Interviewer: What stands out on this target, the ribbon-helix-helix protein CopG domain-containing protein from Candidatus Paceibacterota?

Designer: A helical phenylalanine, ringed by side chains from the starting 68-residue minibinder. All structures and binding effects here are computed predictions, not measurements.

Interviewer: The target sequence is: MKITFVASIKDKEQQKFYYLSIVRILKDLGHQVLYEHILKEDIDSLQRSIDKNIDFHKKYFQKINEADLIVAEITFENISVGYLIHEALQLKKPIIAVSRIDVCSSIPVFLENNQNFIYLPYKKIFELEKNLPKAVKMAPIEKIKKFNVLISESLDLKLQKLAQEKGLSKSEFVRSLIREM

The starting binder is: SEEELFDVVFKTLQEAVKEGDEEAFEAVVEKGRKRLPLLARYFNFAVGVLREMLEEQIERLRRRRHHH

The predicted pose of the binder on its target:
């Protein structure tokens, strides 16, 4: 599956061991990890150019939108990280948030009760190596595929009529038939 | 305890990474491997990550010399 890593870029140098450790754990599980936007980006370059900053954040949001799972490192408070977590939850993306500091009192109560939000505090990297794989396995990930089919106008009219009789969209009606079979 | 020794060794390795000192790094790795048998898997994981960081730090220091 595709995992997007979210973390503070300005704290990267002191956090680098933990960022790389998280990425390595996830890659060792066989997942595609999008992390280079954090580890390869120069924060000074982004601060010097408004156009580069806008383009970076647009691509960052695209990485969130494409992800099956978000893994966020939240040890140090960062407004951009908080914003991206919010956006990911609005997209119904599962999130595993890890922190070396217990920030539980800073996490809003509604996030603690959100089934898409998993909080994993850790002090030592071996706690992450043990617990992050379990959290990934428990994450509520649903894969959706698009299936396209050509149908005649007469079949389309019949499909529309049948869906309307049940108060469903054409897509919802087709999904309901497959579930019932 | 081995966990306390792990913390000391880990800090020492981080200092070697900061300085780009590959010789000191590998000497500490060899010593730590002998004295952390119960935490060997976690030690080897951490060393692997730190070695990657060491290689990047050595490269960074070389570029600073060439850039100036």
């Amino acid at each position: 599956m595709k995992i997007t890593f979210v973390a503070s870029i300005k704290d990267k140098e002191q956090q680098k061991f933990y960022y790389l450790s998280i990425v390595r754990i996830l890659k060792d599980l066989g997942h595609q990890v999008l992390y280079e936007h954090i580890l390869k980006e120069d924060i000074d370059s982004l601060q010097r150019s408004i156009d580069k900053n806008i383009d970076f954040h647009k691509k960052y949001f695209q990485k969130i939108n494409e992800a099956d799972l978000i893994v966020a490192e939240i040890t140090f408070e960062n407004i951009s990280v908080g914003y991206l977590i919010h956006e990911a939850l609005q997209l119904k993306k599962p999130i595993i948030a890890v922190s070396r500091i217990d920030v539980c009192s800073s996490i809003p109560v509604f996030l603690e009760n959100n089934q898409n939000f998993i909080y994993l505090p850790y002090k030592k990297i071996f706690e992450l190596e043990k617990n992050l794989p379990k959290a990934v396995k428990m994450a509520p990930i649903e894969k959706i595929k698009k299936f396209n089919v050509l149908i005649s106008e007469s079949l389309d009219l019949k499909l529309q009529k049948l869906a309307q009789e049940k108060g469903l969209s054409k897509s919802e009606f087709v999904r309901s038939l497959i579930r019932e079979m | 305890s081995e966990e306390e020794l792990f913390d000391v060794v880990f800090k020492t390795l981080q200092e070697a990474v900061k300085e780009g000192d590959e010789e000191a790094f590998e000497a500490v790795v060899e010593k730590g491997r002998k004295r952390l048998p119960l935490l060997a898997r976690y030690f080897n994981f951490a060393v692997g990550v730190l070695r990657e960081m060491l290689e990047e730090q050595i490269e960074r220091l070389r570029r600073r010399r060439h850039h100036h």

What happens with the binder replacements D7S, F45Y, V49S and L50V?

Designer: The variant ranks far lower, with no reliable binding position. Originally, binder Asp7 pairs with target Lys124, while Phe45, Val49 and Leu50 in the binder's third helix cover a patch including target Phe17, Leu20 and Ile25. Smaller or more polar side chains may cover it poorly, but no replacement is isolated.

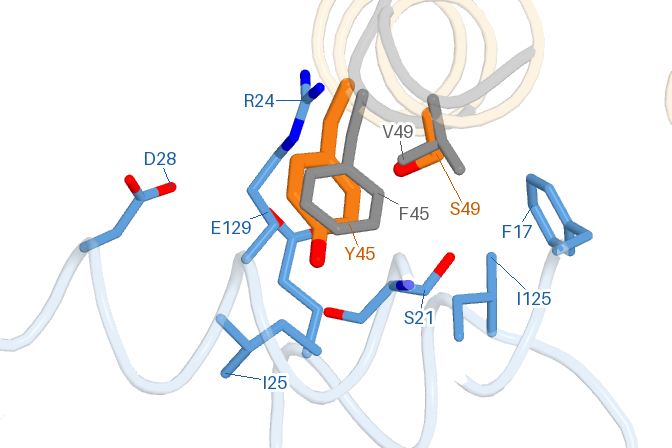
F45Y and V49S overlaid on the earlier pose near target Phe17, Arg24 and Ile25, with old side chains gray, new ones orange and target residues blue. Only one of the repeated predictions is pictured each time, with dashes for its possible hydrogen bonds; the text follows the consensus of the predictions, so the two can differ.

Interviewer: And D7R, F10I, Y42L and R51K?

Designer: This ranks far below the start, and its placement is uncertain. Binder Phe10 and Tyr42 originally rest on target Phe17 and Phe126 respectively, while Arg51 has no steady partner. Losing those rings could matter, as could bringing a positive charge toward target Lys124.

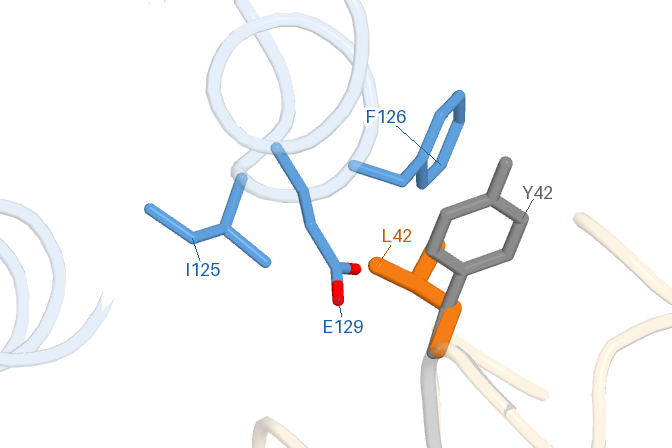
Y42L overlaid on the earlier pose near target Ile125, Phe126 and Glu129.

Interviewer: What about F10A alone?

Designer: It is expected to be a weaker binder. Alanine in the binder's first helix apparently cannot reach target Phe17. Binder Glu3 and Asp7 gain packing on target Phe126 and Lys124 respectively, without making up the difference.

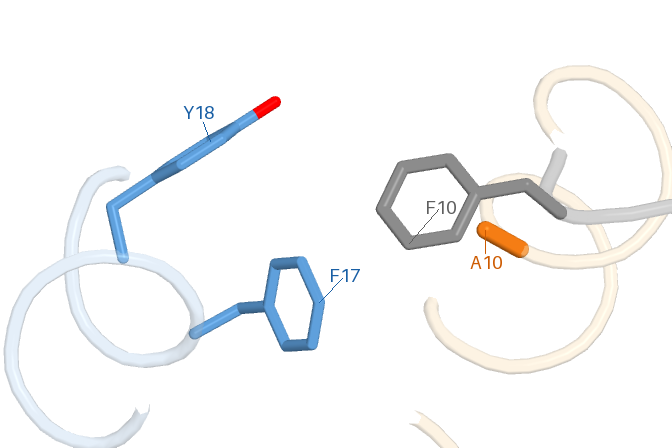
F10A beside target Phe17 and Tyr18.

Interviewer: How does Y42Q fare?

Designer: It ranks higher and becomes the best design so far. Binder Tyr42 lies against target Phe126 and Glu129; glutamine keeps only Phe126. A flexible polar side chain may suit this partly charged edge, though the contacts alone don't explain the gain.

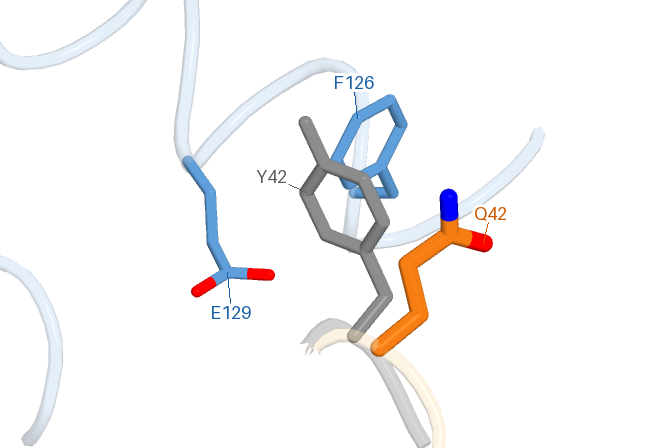
Y42Q beside target Phe126 and Glu129.

Interviewer: Keeping Gln42, what of A46W, V49W, E56Q and R60N?

Designer: A far weaker binder is expected, and no dependable complex emerges. Binder Ala46 and Val49 sit against target Phe17, where tryptophans may be too bulky. Neutralizing binder Glu56 also removes its salt bridge to target Lys16, although replacing Arg60 removes a nearby like charge.

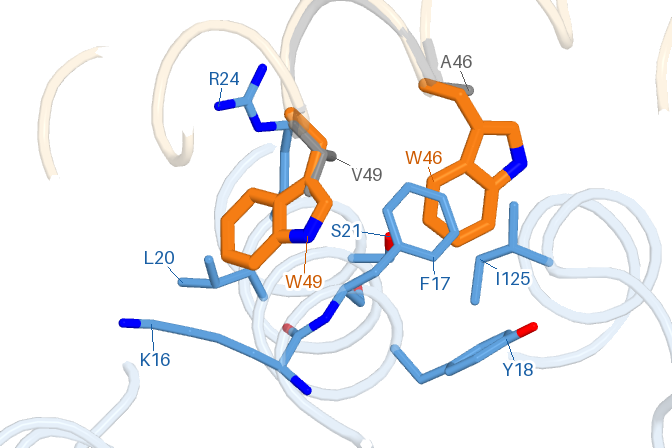
V49W and A46W overlaid on the earlier pose near target Phe17, Leu20 and Ser21.

Interviewer: And F10W, G48S, V49I and L50F?

Designer: Together they rank higher, giving a new best design so far. Binder Trp10 reaches target Tyr18 as well as Phe17. Binder Ser48 hydrogen-bonds to target Arg24, as glycine's backbone does. Binder Ile49 keeps valine's partners, target Phe17, Leu20, Ser21 and Arg24, and binder Phe50 stays on Phe17. Fuller hydrophobic packing plausibly helps, but the credit belongs to the group.

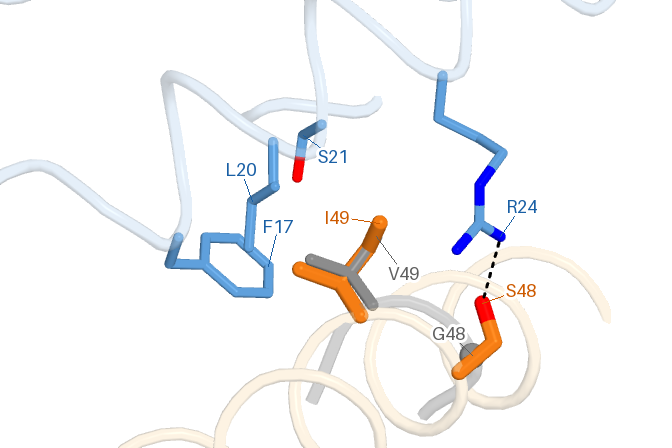
V49I and G48S beside target Phe17, Leu20, Ser21 and Arg24.

Interviewer: From that design, what do R41T, I49V, F50K and R60Y do?

Designer: The ranking falls sharply, and the binder has no trustworthy placement. Threonine cannot reproduce binder Arg41's salt bridge to target Glu129, valine trims the packing, and lysine puts charge where a ring meets target Phe17. Any could contribute; binder Arg60 has no steady contact to lose.

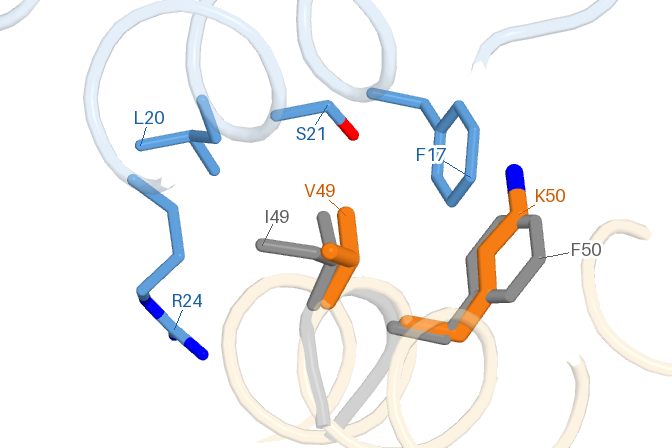
I49V and F50K overlaid on the earlier pose near target Phe17 and Leu20.

Interviewer: What about M53P?

Designer: It ranks far lower, without a convincing complex. Binder Met53 lies across target Lys16, Phe17 and Leu20. Proline lacks both that reach and the backbone hydrogen a helix needs, so it probably disturbs packing and helix alike.

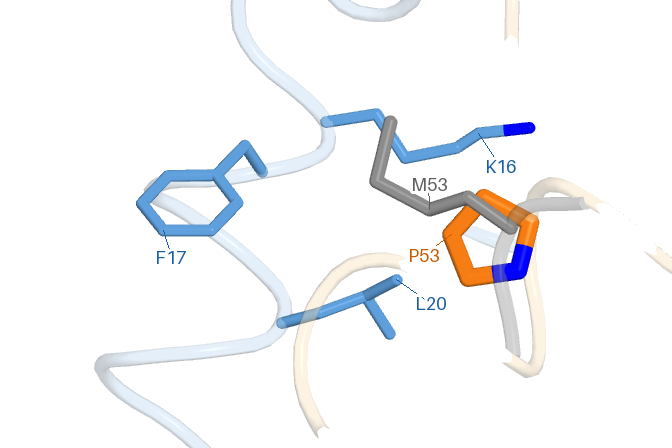
M53P overlaid on the earlier pose near target Lys16, Phe17 and Leu20.

Interviewer: And A46I, S48G, I49V and R60E?

Designer: That variant is expected to be a weaker binder. Binder Ile46 keeps target Phe17 and, along with binder Phe6 and Trp10, gains target Phe126. However, binder Val49 loses target Leu20 and Arg24, and binder Asp7 loses its salt bridge. Binder Gly48 holds Arg24 through its backbone, while Glu60 stays unengaged. The binder may be shifting toward Phe126 at a cost elsewhere.

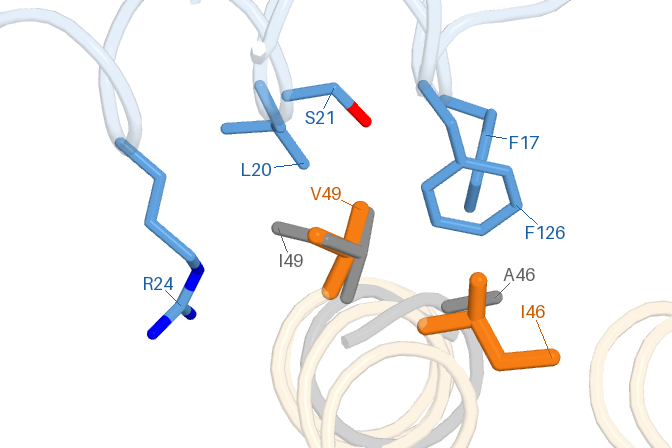
I49V and A46I beside target Phe17, Leu20, Arg24 and Phe126.

Interviewer: How about I49L?

Designer: It ranks far lower, with no credible docking. Binder Ile49 nestles among target Phe17, Leu20, Ser21 and Arg24. Leucine is the same size but branches farther from the backbone, suggesting that this spot selects for shape.

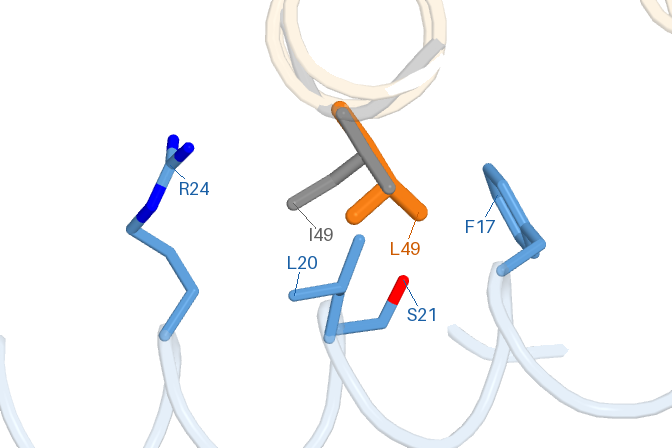
I49L overlaid on the earlier pose near target Phe17, Leu20, Ser21 and Arg24.

Interviewer: What follows from F45K, S48D, F50M and E52L?

Designer: A much lower ranking, and an unresolved binding position. Binder Phe45 spans target Ser21, Arg24, Ile25, Ile125 and Glu129, where lysine might bury a charge. The other replacements alter binder Ser48's hydrogen bond and remove Glu52's salt bridge, both with target Arg24, and take away Phe50's ring. Their effects can't be separated.

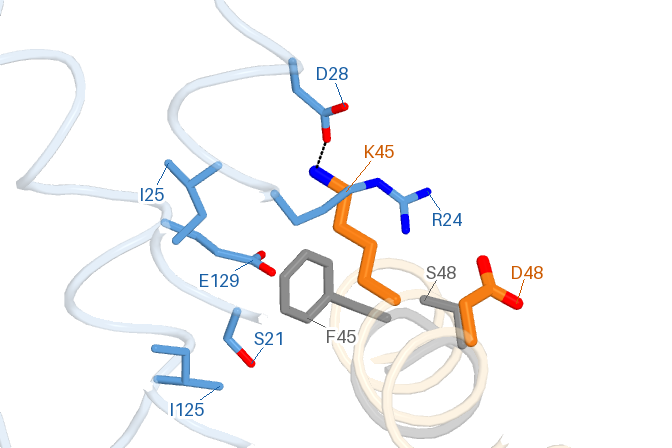
F45K and S48D near target Arg24, Ile25, Ile125 and Glu129.

Interviewer: And D7N, Q42L, A46V and I49R?

Designer: This is expected to be a far weaker binder, with no settled placement. Arginine replaces binder Ile49's snug packing with a long, charged side chain near target Arg24, a plausible problem. The salt bridge to target Lys124 also goes, and the binder side chains facing target Phe126 and Phe17 change.

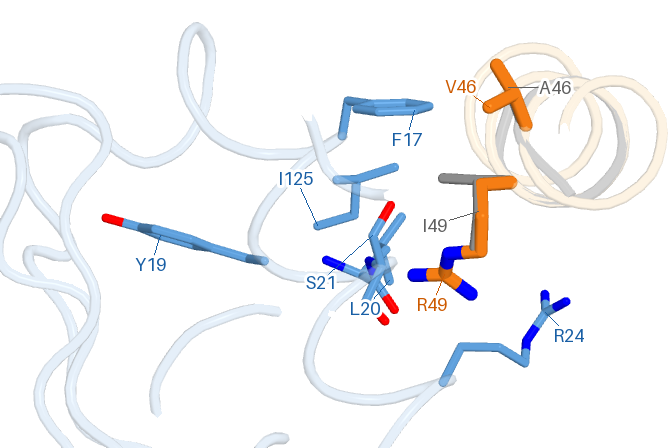
I49R and A46V overlaid on the earlier pose near target Phe17, Leu20 and Arg24.

Interviewer: What does S48D do alone?

Designer: It ranks about the same, so serine stays. Binder Asp48 only grazes target Arg24 despite their opposite charges, which suggests serine's hydrogen bond is dispensable.

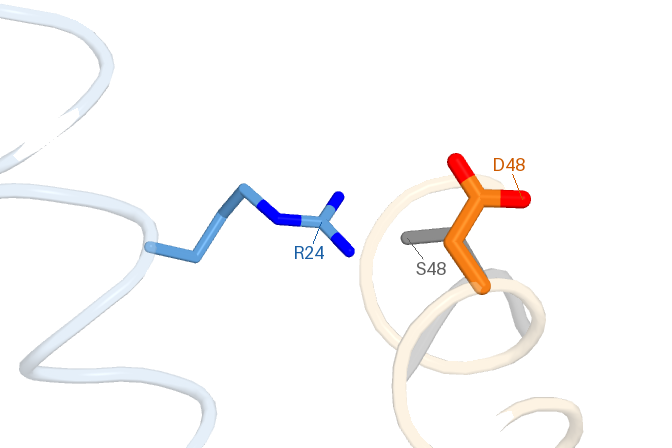
S48D beside target Arg24.

Interviewer: And W10I?

Designer: The variant ranks lower. Binder Trp10 meets target Phe17 and Tyr18, whereas isoleucine makes no lasting contact, and binder Phe6 picking up target Phe126 doesn't compensate. As with alanine, a ring's reach seems to be missing.

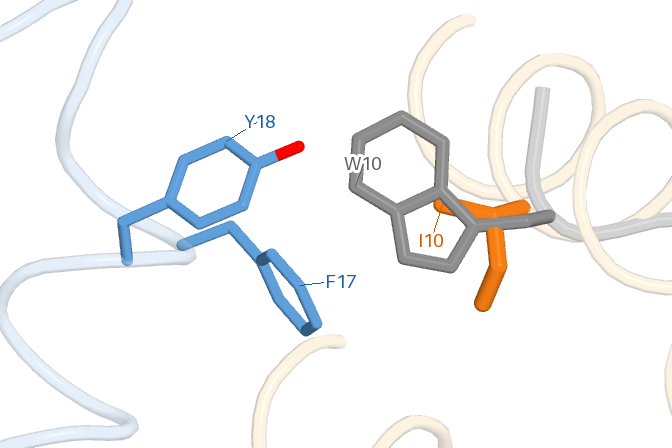
W10I beside target Phe17 and Tyr18.

Interviewer: What about R41K, Q42N, I49L and F50L?

Designer: These rank far lower, leaving the complex uncertain. I49L already does that alone, so we learn little about shortening the binder side chains facing target Glu129, Phe126 and Phe17.

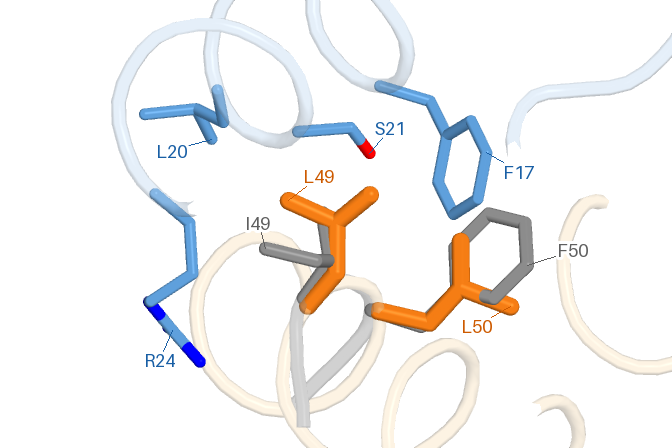
I49L and F50L overlaid on the earlier pose near target Phe17 and Leu20.

Interviewer: And W10I, I49V, E52G and M53E?

Designer: A much weaker binder is expected, with no reliable fit. W10I is unfavorable alone. The others trim binder Ile49, remove the salt bridge to target Arg24, and put charge where binder Met53 covers target Phe17 and Leu20, probably compounding the loss.

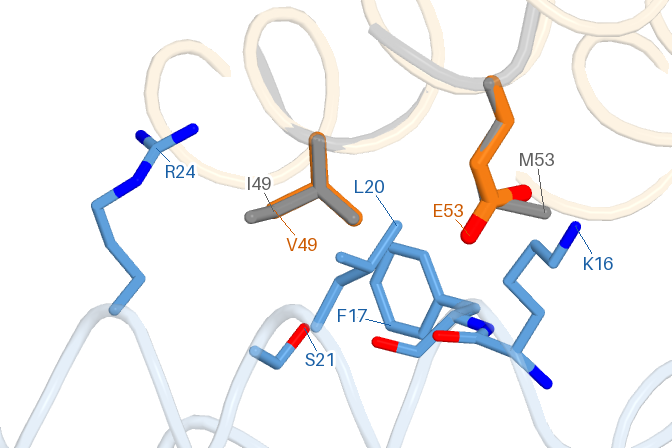
I49V and M53E overlaid on the earlier pose near target Lys16, Phe17 and Leu20.

Interviewer: Which design is best overall?

Designer: The one carrying F10W, Y42Q, G48S, V49I and L50F. It ranks far above the start, with a confidently predicted interface.

Its sequence is: SEEELFDVVWKTLQEAVKEGDEEAFEAVVEKGRKRLPLLARQFNFAVSIFREMLEEQIERLRRRRHHH

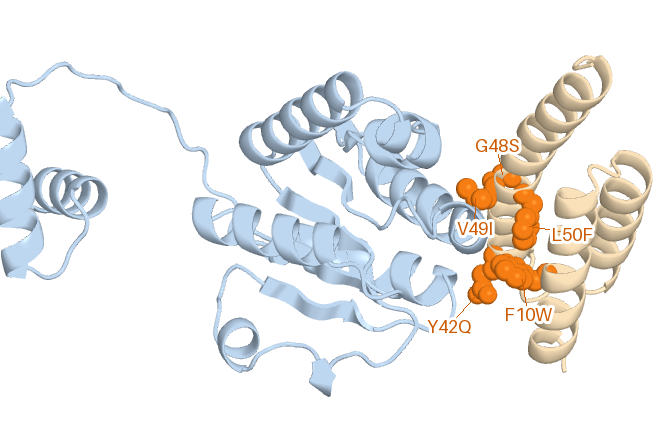
The final complex, with the target pale blue, the binder pale orange and side chains that differ from the start as orange spheres.

Interviewer: So what does this target want?

Designer: The predictions favor hydrophobic cover around target Phe17: an aromatic ring at binder position 10, isoleucine at 49 and methionine at 53, accompanied by Ala46 and Phe50, with Phe45 over target Ile25 and Ile125. Glutamine is preferred to tyrosine at 42, while 48 tolerates serine or aspartate.

The best design also keeps salt bridges from binder Asp7, Arg41, Glu52 and Glu56 to target Lys124, Glu129, Arg24 and Lys16 respectively, though none is tested alone. The predictions argue against alanine or isoleucine at 10, leucine at 49 and proline at 53 and, less certainly, against charges or tryptophans in the third helix's hydrophobic face.